Mutations in a nanobody designed against toxin HicA

The target is toxin HicA from the Microgenomates group, possibly a single domain of it: MTRLPSLKPRQILKILKKKGFKEVKQVGSHMHLYHPISRLRTSVPMHNKDLKRKTLASILRQANLRVEELRR

The starting nanobody, numbered sequentially like the target, is: QVQLVESGGGSVQAGGSLRLSCAASGSTLPIFYMGWYRQAPGKQRELVAAIASGGSAHYADFVKGRFTISRDNAKNTVYLQMNSLKPEDTAVYYCKADLSEVVTYDDEYDYWGQGTQVTVSS

The two are predicted to dock like this:
Amino acid sequence: MTRLPSLKPRQILKILKKKGFKEVKQVGSHMHLYHPISRLRTSVPMHNKDLKRKTLASILRQANLRVEELRR
Amino acid sequence: QVQLVESGGGSVQAGGSLRLSCAASGSTLPIFYMGWYRQAPGKQRELVAAIASGGSAHYADFVKGRFTISRDNAKNTVYLQMNSLKPEDTAVYYCKADLSEVVTYDDEYDYWGQGTQVTVSS
């Protein structure tokens, strides 16, 4: 099963950093990240709530990550 | 004015190999990153592989073990060796060059090629 999990912003930030993304700066309520080799970019809302499913899907798409990679 | 010209696309049977090339011309600036993206009909463009001028490479997870990116800095040319091709690899493959020395979240100096078709039949 490859359903999207419920994740908080801090959890997806940790995953992105493990995948090589670096935090660049926070603009408003969003932390911006980039990957220094691929130059992919994504942004994460810094709220205390679980990410909405469409928001998590957008973060993964921008980071070129599949759901399976959330466990690596 | 930078121009990127892809070559090496074509039709192959599943399990076959292709080597894509992309030559950049017209740049008076160093090309710090080059890479390959692909787009199948009705799907979003996705990163396949990228390589920095120093040779560090990144691969999308779906490509691991089958494709190899390399570059010749003297010729401003990037290559993608594609082995063990599958029908799901069928797409237009685009070369990308990024002339920015400083990695930022702004992409003002991105250049794209016109694309080369790769078709893999079962």
């Amino acid at each position: 099963m490859t359903r999207l999990p419920s994740l908080k912003p801090r959890q997806i930030l940790k995953i992105l950093k493990k995948k090589g993304f670096k935090e660049v700066k926070q603009v408003g309520s969003h932390m911006h990240l980039y990957h220094p080799i691929s130059r992919l970019r994504t942004s994460v809302p810094m709220h205390n709530k679980d990410l909405k499913r469409k928001t998590l899907a957008s973060i993964l798409r921008q980071a070129n990550l599949r759901v399976e990679e959330l466990r690596r | 004015q930078v121009q990127l010209v892809e070559s090496g696309g074509g039709s192959v049977q599943a399990g076959g190999s292709l080597r894509l090339s992309c030559a950049a011309s017209g740049s008076t600036l160093p090309i710090f990153y080059m890479g390959w993206y692909r787009q199948a009909p009705g799907k979003q463009r996705e990163l396949v592989a990228a390589i920095a001028s120093g040779g560090s490479a990144h691969y999308a997870d779906f490509v691991k073990g089958r494709f190899t990116i390399s570059r010749d800095n003297a010729k401003n040319t990037v290559y993608l060796q594609m082995n063990s091709l599958k029908p799901e690899d069928t797409a237009v493959y685009y070369c990308k060059a990024d002339l920015s020395e400083v990695v930022t979240y702004d992409d003002e100096y991105d250049y794209w090629g016109q694309g080369t078709q790769v078709t893999v039949s079962s």

All structures and binding effects described here are predicted by computer, and none has been measured in the laboratory.

1. The starting design serves as the template for H58T. Its His58, in CDR2, packs against His35, Ile37 and Ser38 of the target. Predicted binding is greatly reduced, and the variant has no reliable docked position. The short, branched threonine probably cannot cover this stretch of the target as the flat imidazole ring does.

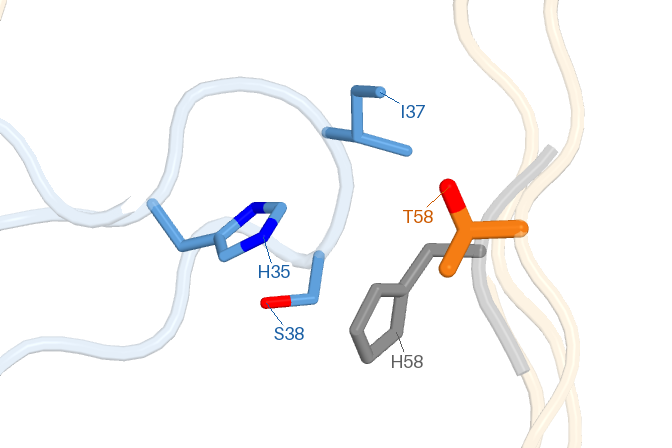
H58T is shown with target residues His35, Ile37 and Ser38, with the old side chain gray, the new one orange and the target's residues blue. Only one of the repeated predictions is pictured each time, with dashes for its possible hydrogen bonds; the description keeps to bonds found in a majority of the models.

2. Y33F removes a hydroxyl group from CDR1, where Tyr33 hydrogen-bonds to the backbone of target Pro36 and packs on Pro36, Ile37 and Arg39. The mutation is predicted to be neutral, and the template is retained. Phe33 loses the hydrogen bond and rests on target Ser38 and Arg39, which suggests that the ring matters more than its hydroxyl.

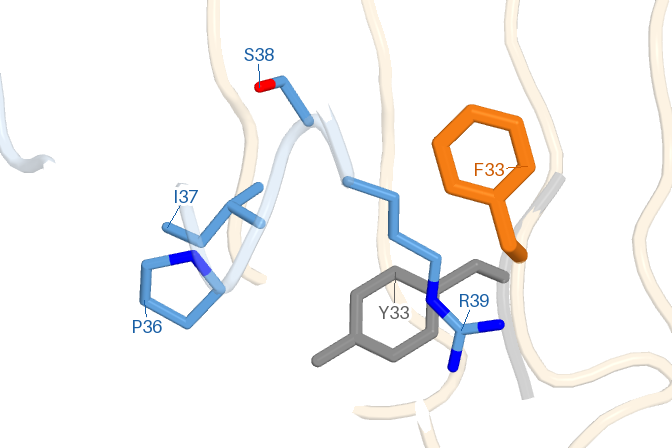
Y33F appears beside target residues Pro36, Ile37, Ser38 and Arg39.

3. T104P alters a CDR3 threonine that forms a backbone hydrogen bond with target Arg41. Predicted binding is improved, and this variant becomes the template. Pro104 keeps the bond and adds packing against target Tyr34 and Arg39. Its ring supplies a compact nonpolar surface and, by restricting the backbone, may also hold the loop in a suitable shape.

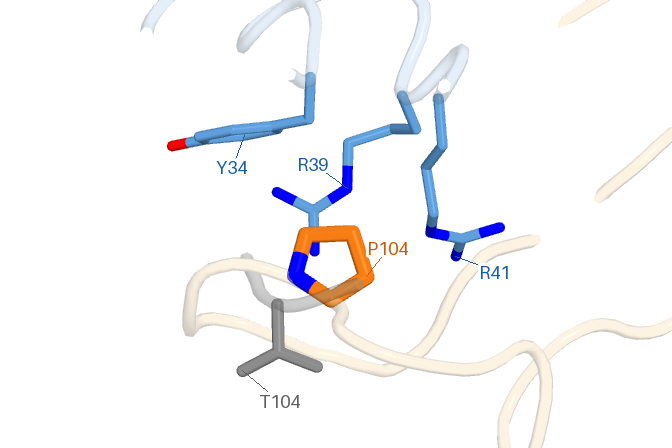
T104P is drawn with target residues Tyr34, Arg39 and Arg41.

4. S100K lengthens a CDR3 residue whose contact is a backbone hydrogen bond to target Arg39. Predicted binding is essentially unchanged, so the mutation is not adopted. Lys100 preserves the bond, while the binder's Tyr33 gains packing and a hydrogen bond at target Ser38, and its Pro104 loses contact with Arg39. The lysine side chain seems to contribute little itself.

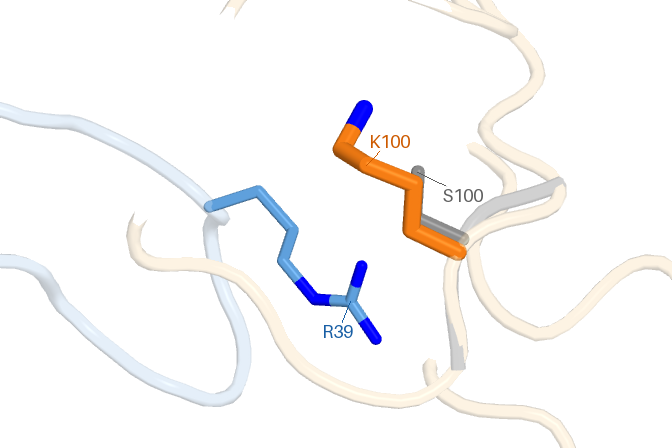
S100K is shown next to target Arg39.

5. Y33Q puts an amide in place of the CDR1 ring, which in the current template packs on target Ile37 and Arg39 and hydrogen-bonds to the latter. This is predicted to be strongly deleterious, and the complex cannot be modelled with confidence. Since phenylalanine was tolerated, the likely cause is the loss of a broad aromatic face.

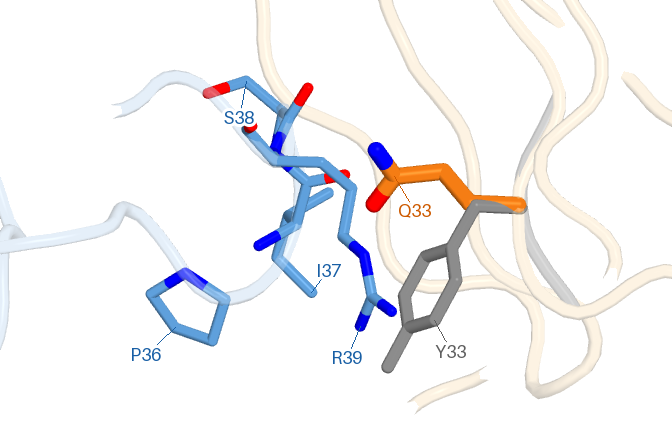
The Y33Q variant is laid onto the earlier design's pose, with target Pro36, Ile37, Ser38 and Arg39.

6. A50E introduces a carboxylate at Ala50 of CDR2, whose methyl group only grazes target Ile37 and Ser38. Predicted binding is sharply reduced, with no dependable binding geometry. Glutamate may be too large for the space, and partly burying a charge beside isoleucine would be costly.

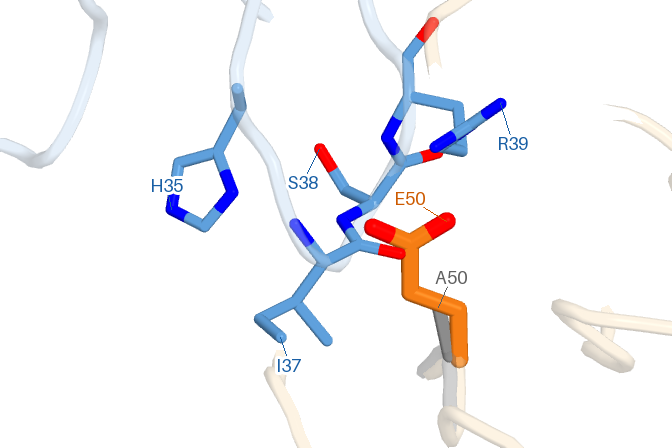
The A50E variant is superimposed on the earlier design's pose, near target His35, Ile37, Ser38 and Arg39.

7. D98E adds one methylene group to Asp98, a CDR3 residue that forms a salt bridge with target Arg39. The change is predicted to be highly deleterious, leaving the nanobody's placement uncertain. Because the charge is the same, the result suggests that the carboxylate must sit at the particular distance that aspartate provides.

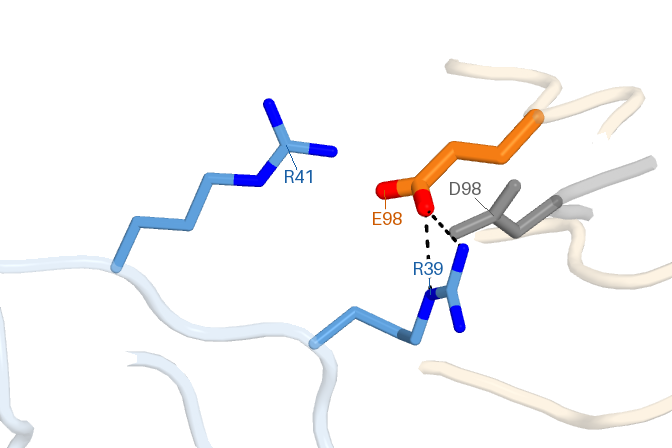
D98E is pictured with target Arg39 and Arg41.

8. E101T replaces a CDR3 glutamate that makes only marginal contact with target Arg39. Predicted binding is greatly reduced, and no convincing complex emerges. So faint a contact does not explain the loss. Glutamate may offer longer-range attraction to this basic target, or the branched threonine may disturb the loop.

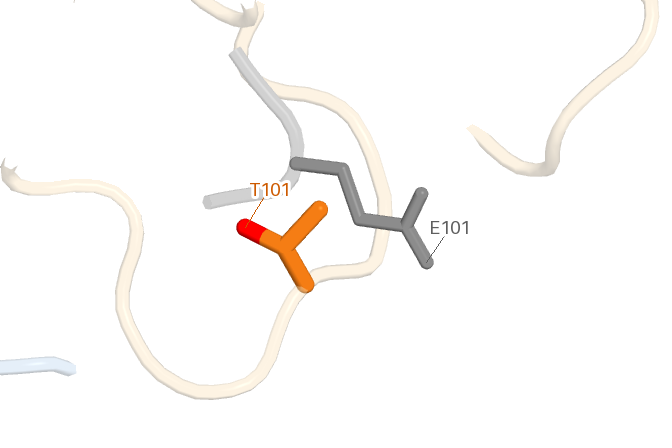
E101T is shown with no target residue near enough to be drawn.

9. A50S adds a hydroxyl to the CDR2 alanine that lies in light contact with target Ile37 and Ser38. The mutation is predicted to be strongly deleterious, and the docking becomes unreliable. Serine is only a little larger than alanine, so the site may reject polar groups as well as bulk.

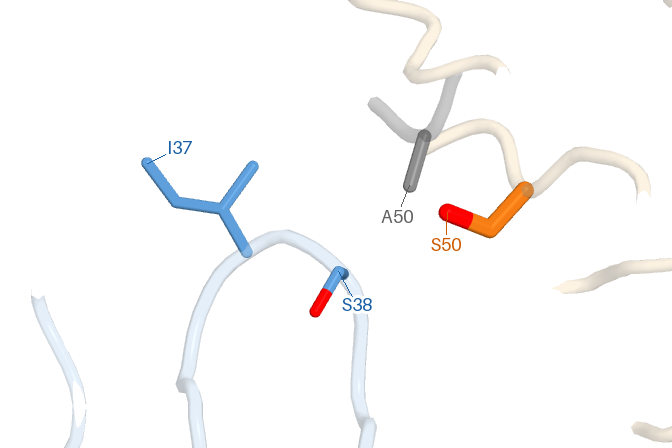
A50S appears with target Ile37 and Ser38.

10. S100Y places an aromatic ring on the CDR3 serine that shares a backbone hydrogen bond with target Arg39. Predicted binding is much reduced, and no well-defined binding mode is found. Lysine was accepted here, so length alone is an unlikely cause. A wide, rigid ring may be unable to bend out of the way as lysine can.

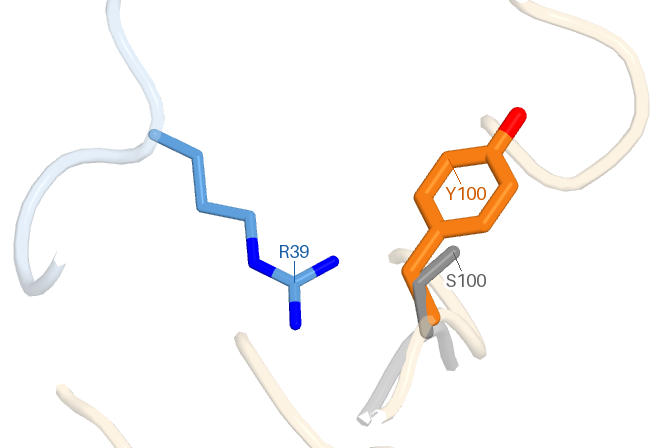
S100Y is drawn beside target Arg39.

11. S56I makes a CDR2 position larger and nonpolar where Ser56 just brushes target Ile37. The effect is predicted to be severely deleterious, and the model cannot place the binder reliably. The serine's slight contact does not account for this, although a branched side chain could crowd the target or distort the CDR2 turn.

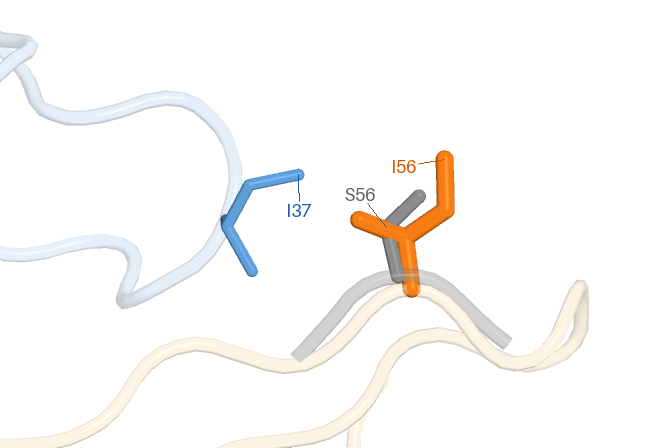
S56I is shown alongside target Ile37.

12. P104D exchanges the template's CDR3 proline, which packs on target Tyr34 and Arg39 and has a backbone hydrogen bond to Arg41, for an acidic residue. Predicted binding is reduced, and the proline stays. Asp104 retains the hydrogen bond but neither packing contact, much like the original threonine. Despite the nearby target arginines, nonpolar contact and rigidity appear more useful here than negative charge.

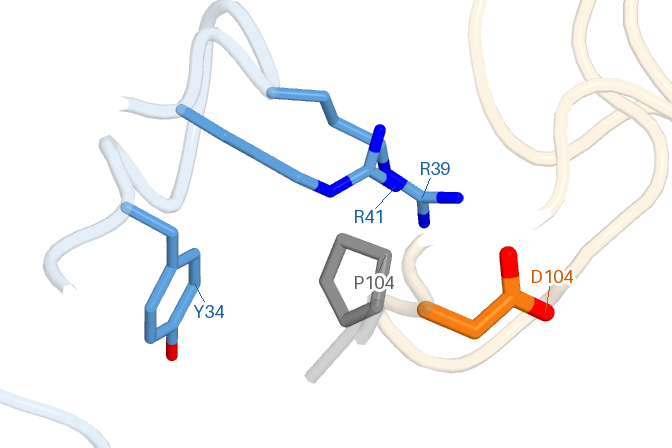
P104D is pictured with target Tyr34, Arg39 and Arg41.

13. S100L substitutes leucine for the CDR3 serine linked to target Arg39 by a backbone hydrogen bond. It is predicted to be strongly deleterious, with no trustworthy arrangement of the two proteins. Taken with tyrosine and lysine, this suggests that the position accepts small or flexible polar side chains but not bulky hydrophobic ones.

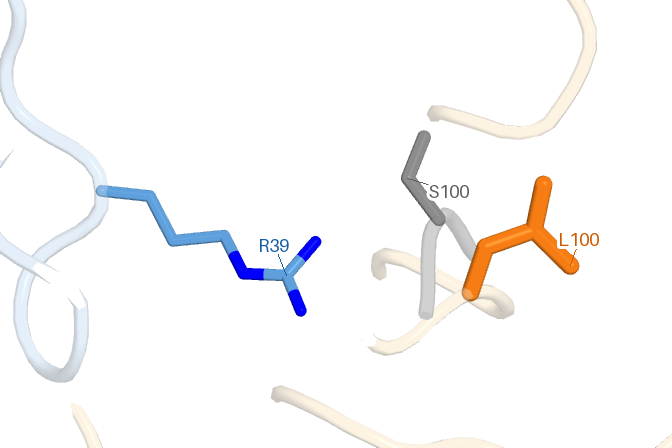
S100L appears next to target Arg39.

14. E108R reverses the charge of Glu108, a CDR3 residue with no persistent contact with the target. Predicted binding is improved, and the mutation joins T104P in the template. Arg108 makes no lasting contact either, so the contacts leave the gain unexplained. An indirect effect on the acidic CDR3 loop is one possibility.

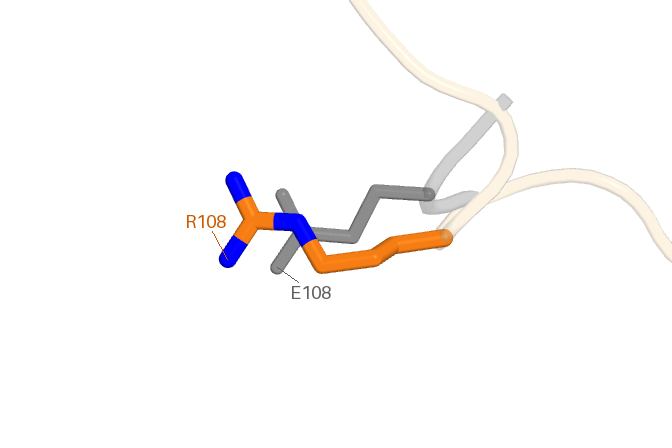
E108R is shown without target residues, as none lies close enough.

15. Y105P changes a CDR3 tyrosine that, in the current template, only skims target Arg41. The mutation is predicted to be beneficial and is carried forward. Pro105 packs on target Tyr34, Arg39 and Arg41 and forms a backbone hydrogen bond with Arg41, while the binder's Pro104 trades its contact with Tyr34 for one with Val24. The consecutive prolines probably stiffen the loop and seat it closely against the target's strands.

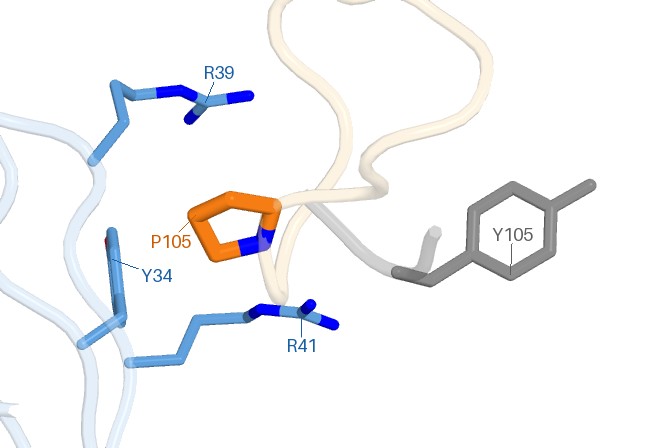
Y105P is shown with the old binder laid onto the new pose, beside target Tyr34, Arg39 and Arg41.

16. A50Q places an uncharged amide in CDR2, where Ala50 now packs on target Ile37 and Ser38. Predicted binding is greatly reduced, and the bound orientation is left in doubt. Glutamate, serine and glutamine are all larger and more polar than alanine, and their shared outcome points to a tight site suited to a methyl group.

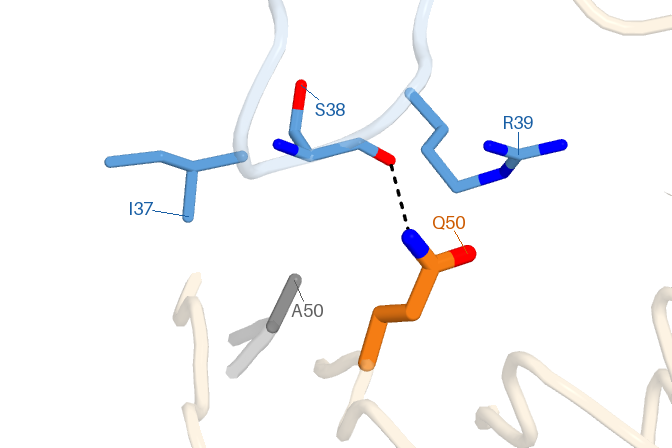
A50Q is drawn with target Ile37, Ser38 and Arg39.

17. Y33L substitutes an aliphatic side chain for the CDR1 ring that packs on target Ile37 and Arg39. This is predicted to be strongly deleterious, and the template is kept. Leu33 touches only Arg39, which the binder's Phe32 now also contacts. The binder's Ala50 loses target Ile37 and Ser38, and its Val103 loses target Val24. Hydrophobicity alone seems insufficient at position 33, where a flat ring may help align the rest of the interface.

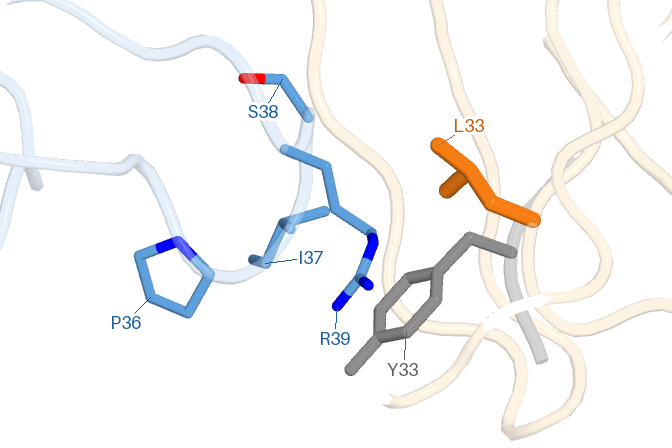
Y33L appears with target Pro36, Ile37, Ser38 and Arg39.

The best design carries T104P+Y105P+E108R. Its predicted binding is greatly improved over that of the starting nanobody, and its interface is modelled with confidence.

Its sequence is: QVQLVESGGGSVQAGGSLRLSCAASGSTLPIFYMGWYRQAPGKQRELVAAIASGGSAHYADFVKGRFTISRDNAKNTVYLQMNSLKPEDTAVYYCKADLSEVVPPDDRYDYWGQGTQVTVSS

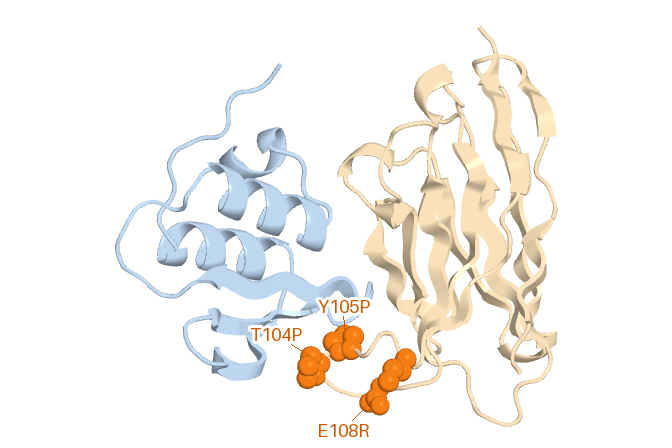
The whole final complex is shown with the target pale blue, the binder pale orange and the side chains that differ from the start as orange spheres.

The predictions favor a binder that fits closely around the target's His35 to Arg41 segment. On the binder, this calls for an aromatic ring at position 33 against target Ile37 and Arg39, alanine at 50 against Ile37 and Ser38, and histidine at 58 to cover those two residues and hydrogen-bond to His35. Target Arg39 is central, taking a salt bridge from the binder's Asp98 and backbone hydrogen bonds from Ser100 and Val102. The binder's Val103, Pro104 and Pro105 together cover target Val24, Tyr34 and Arg41, where compact, rigid, nonpolar residues are preferred. Arginine at binder position 108 is also favored, for reasons that remain unclear.

The framework completes the modelled interface, although no variant tests it. The binder's Glu46 and Asp61 form salt bridges with target Arg66 and Arg72, respectively, and its Leu47 packs on target Leu40 and Asn64.

Within the binder, the predictions argue against losing the ring at 33 or 58, placing larger polar residues at 50, lengthening Asp98 and putting bulky hydrophobic groups at 56 or 100. They also disfavor threonine in place of Glu101, and aspartate in place of Pro104 even though the neighboring target surface is basic.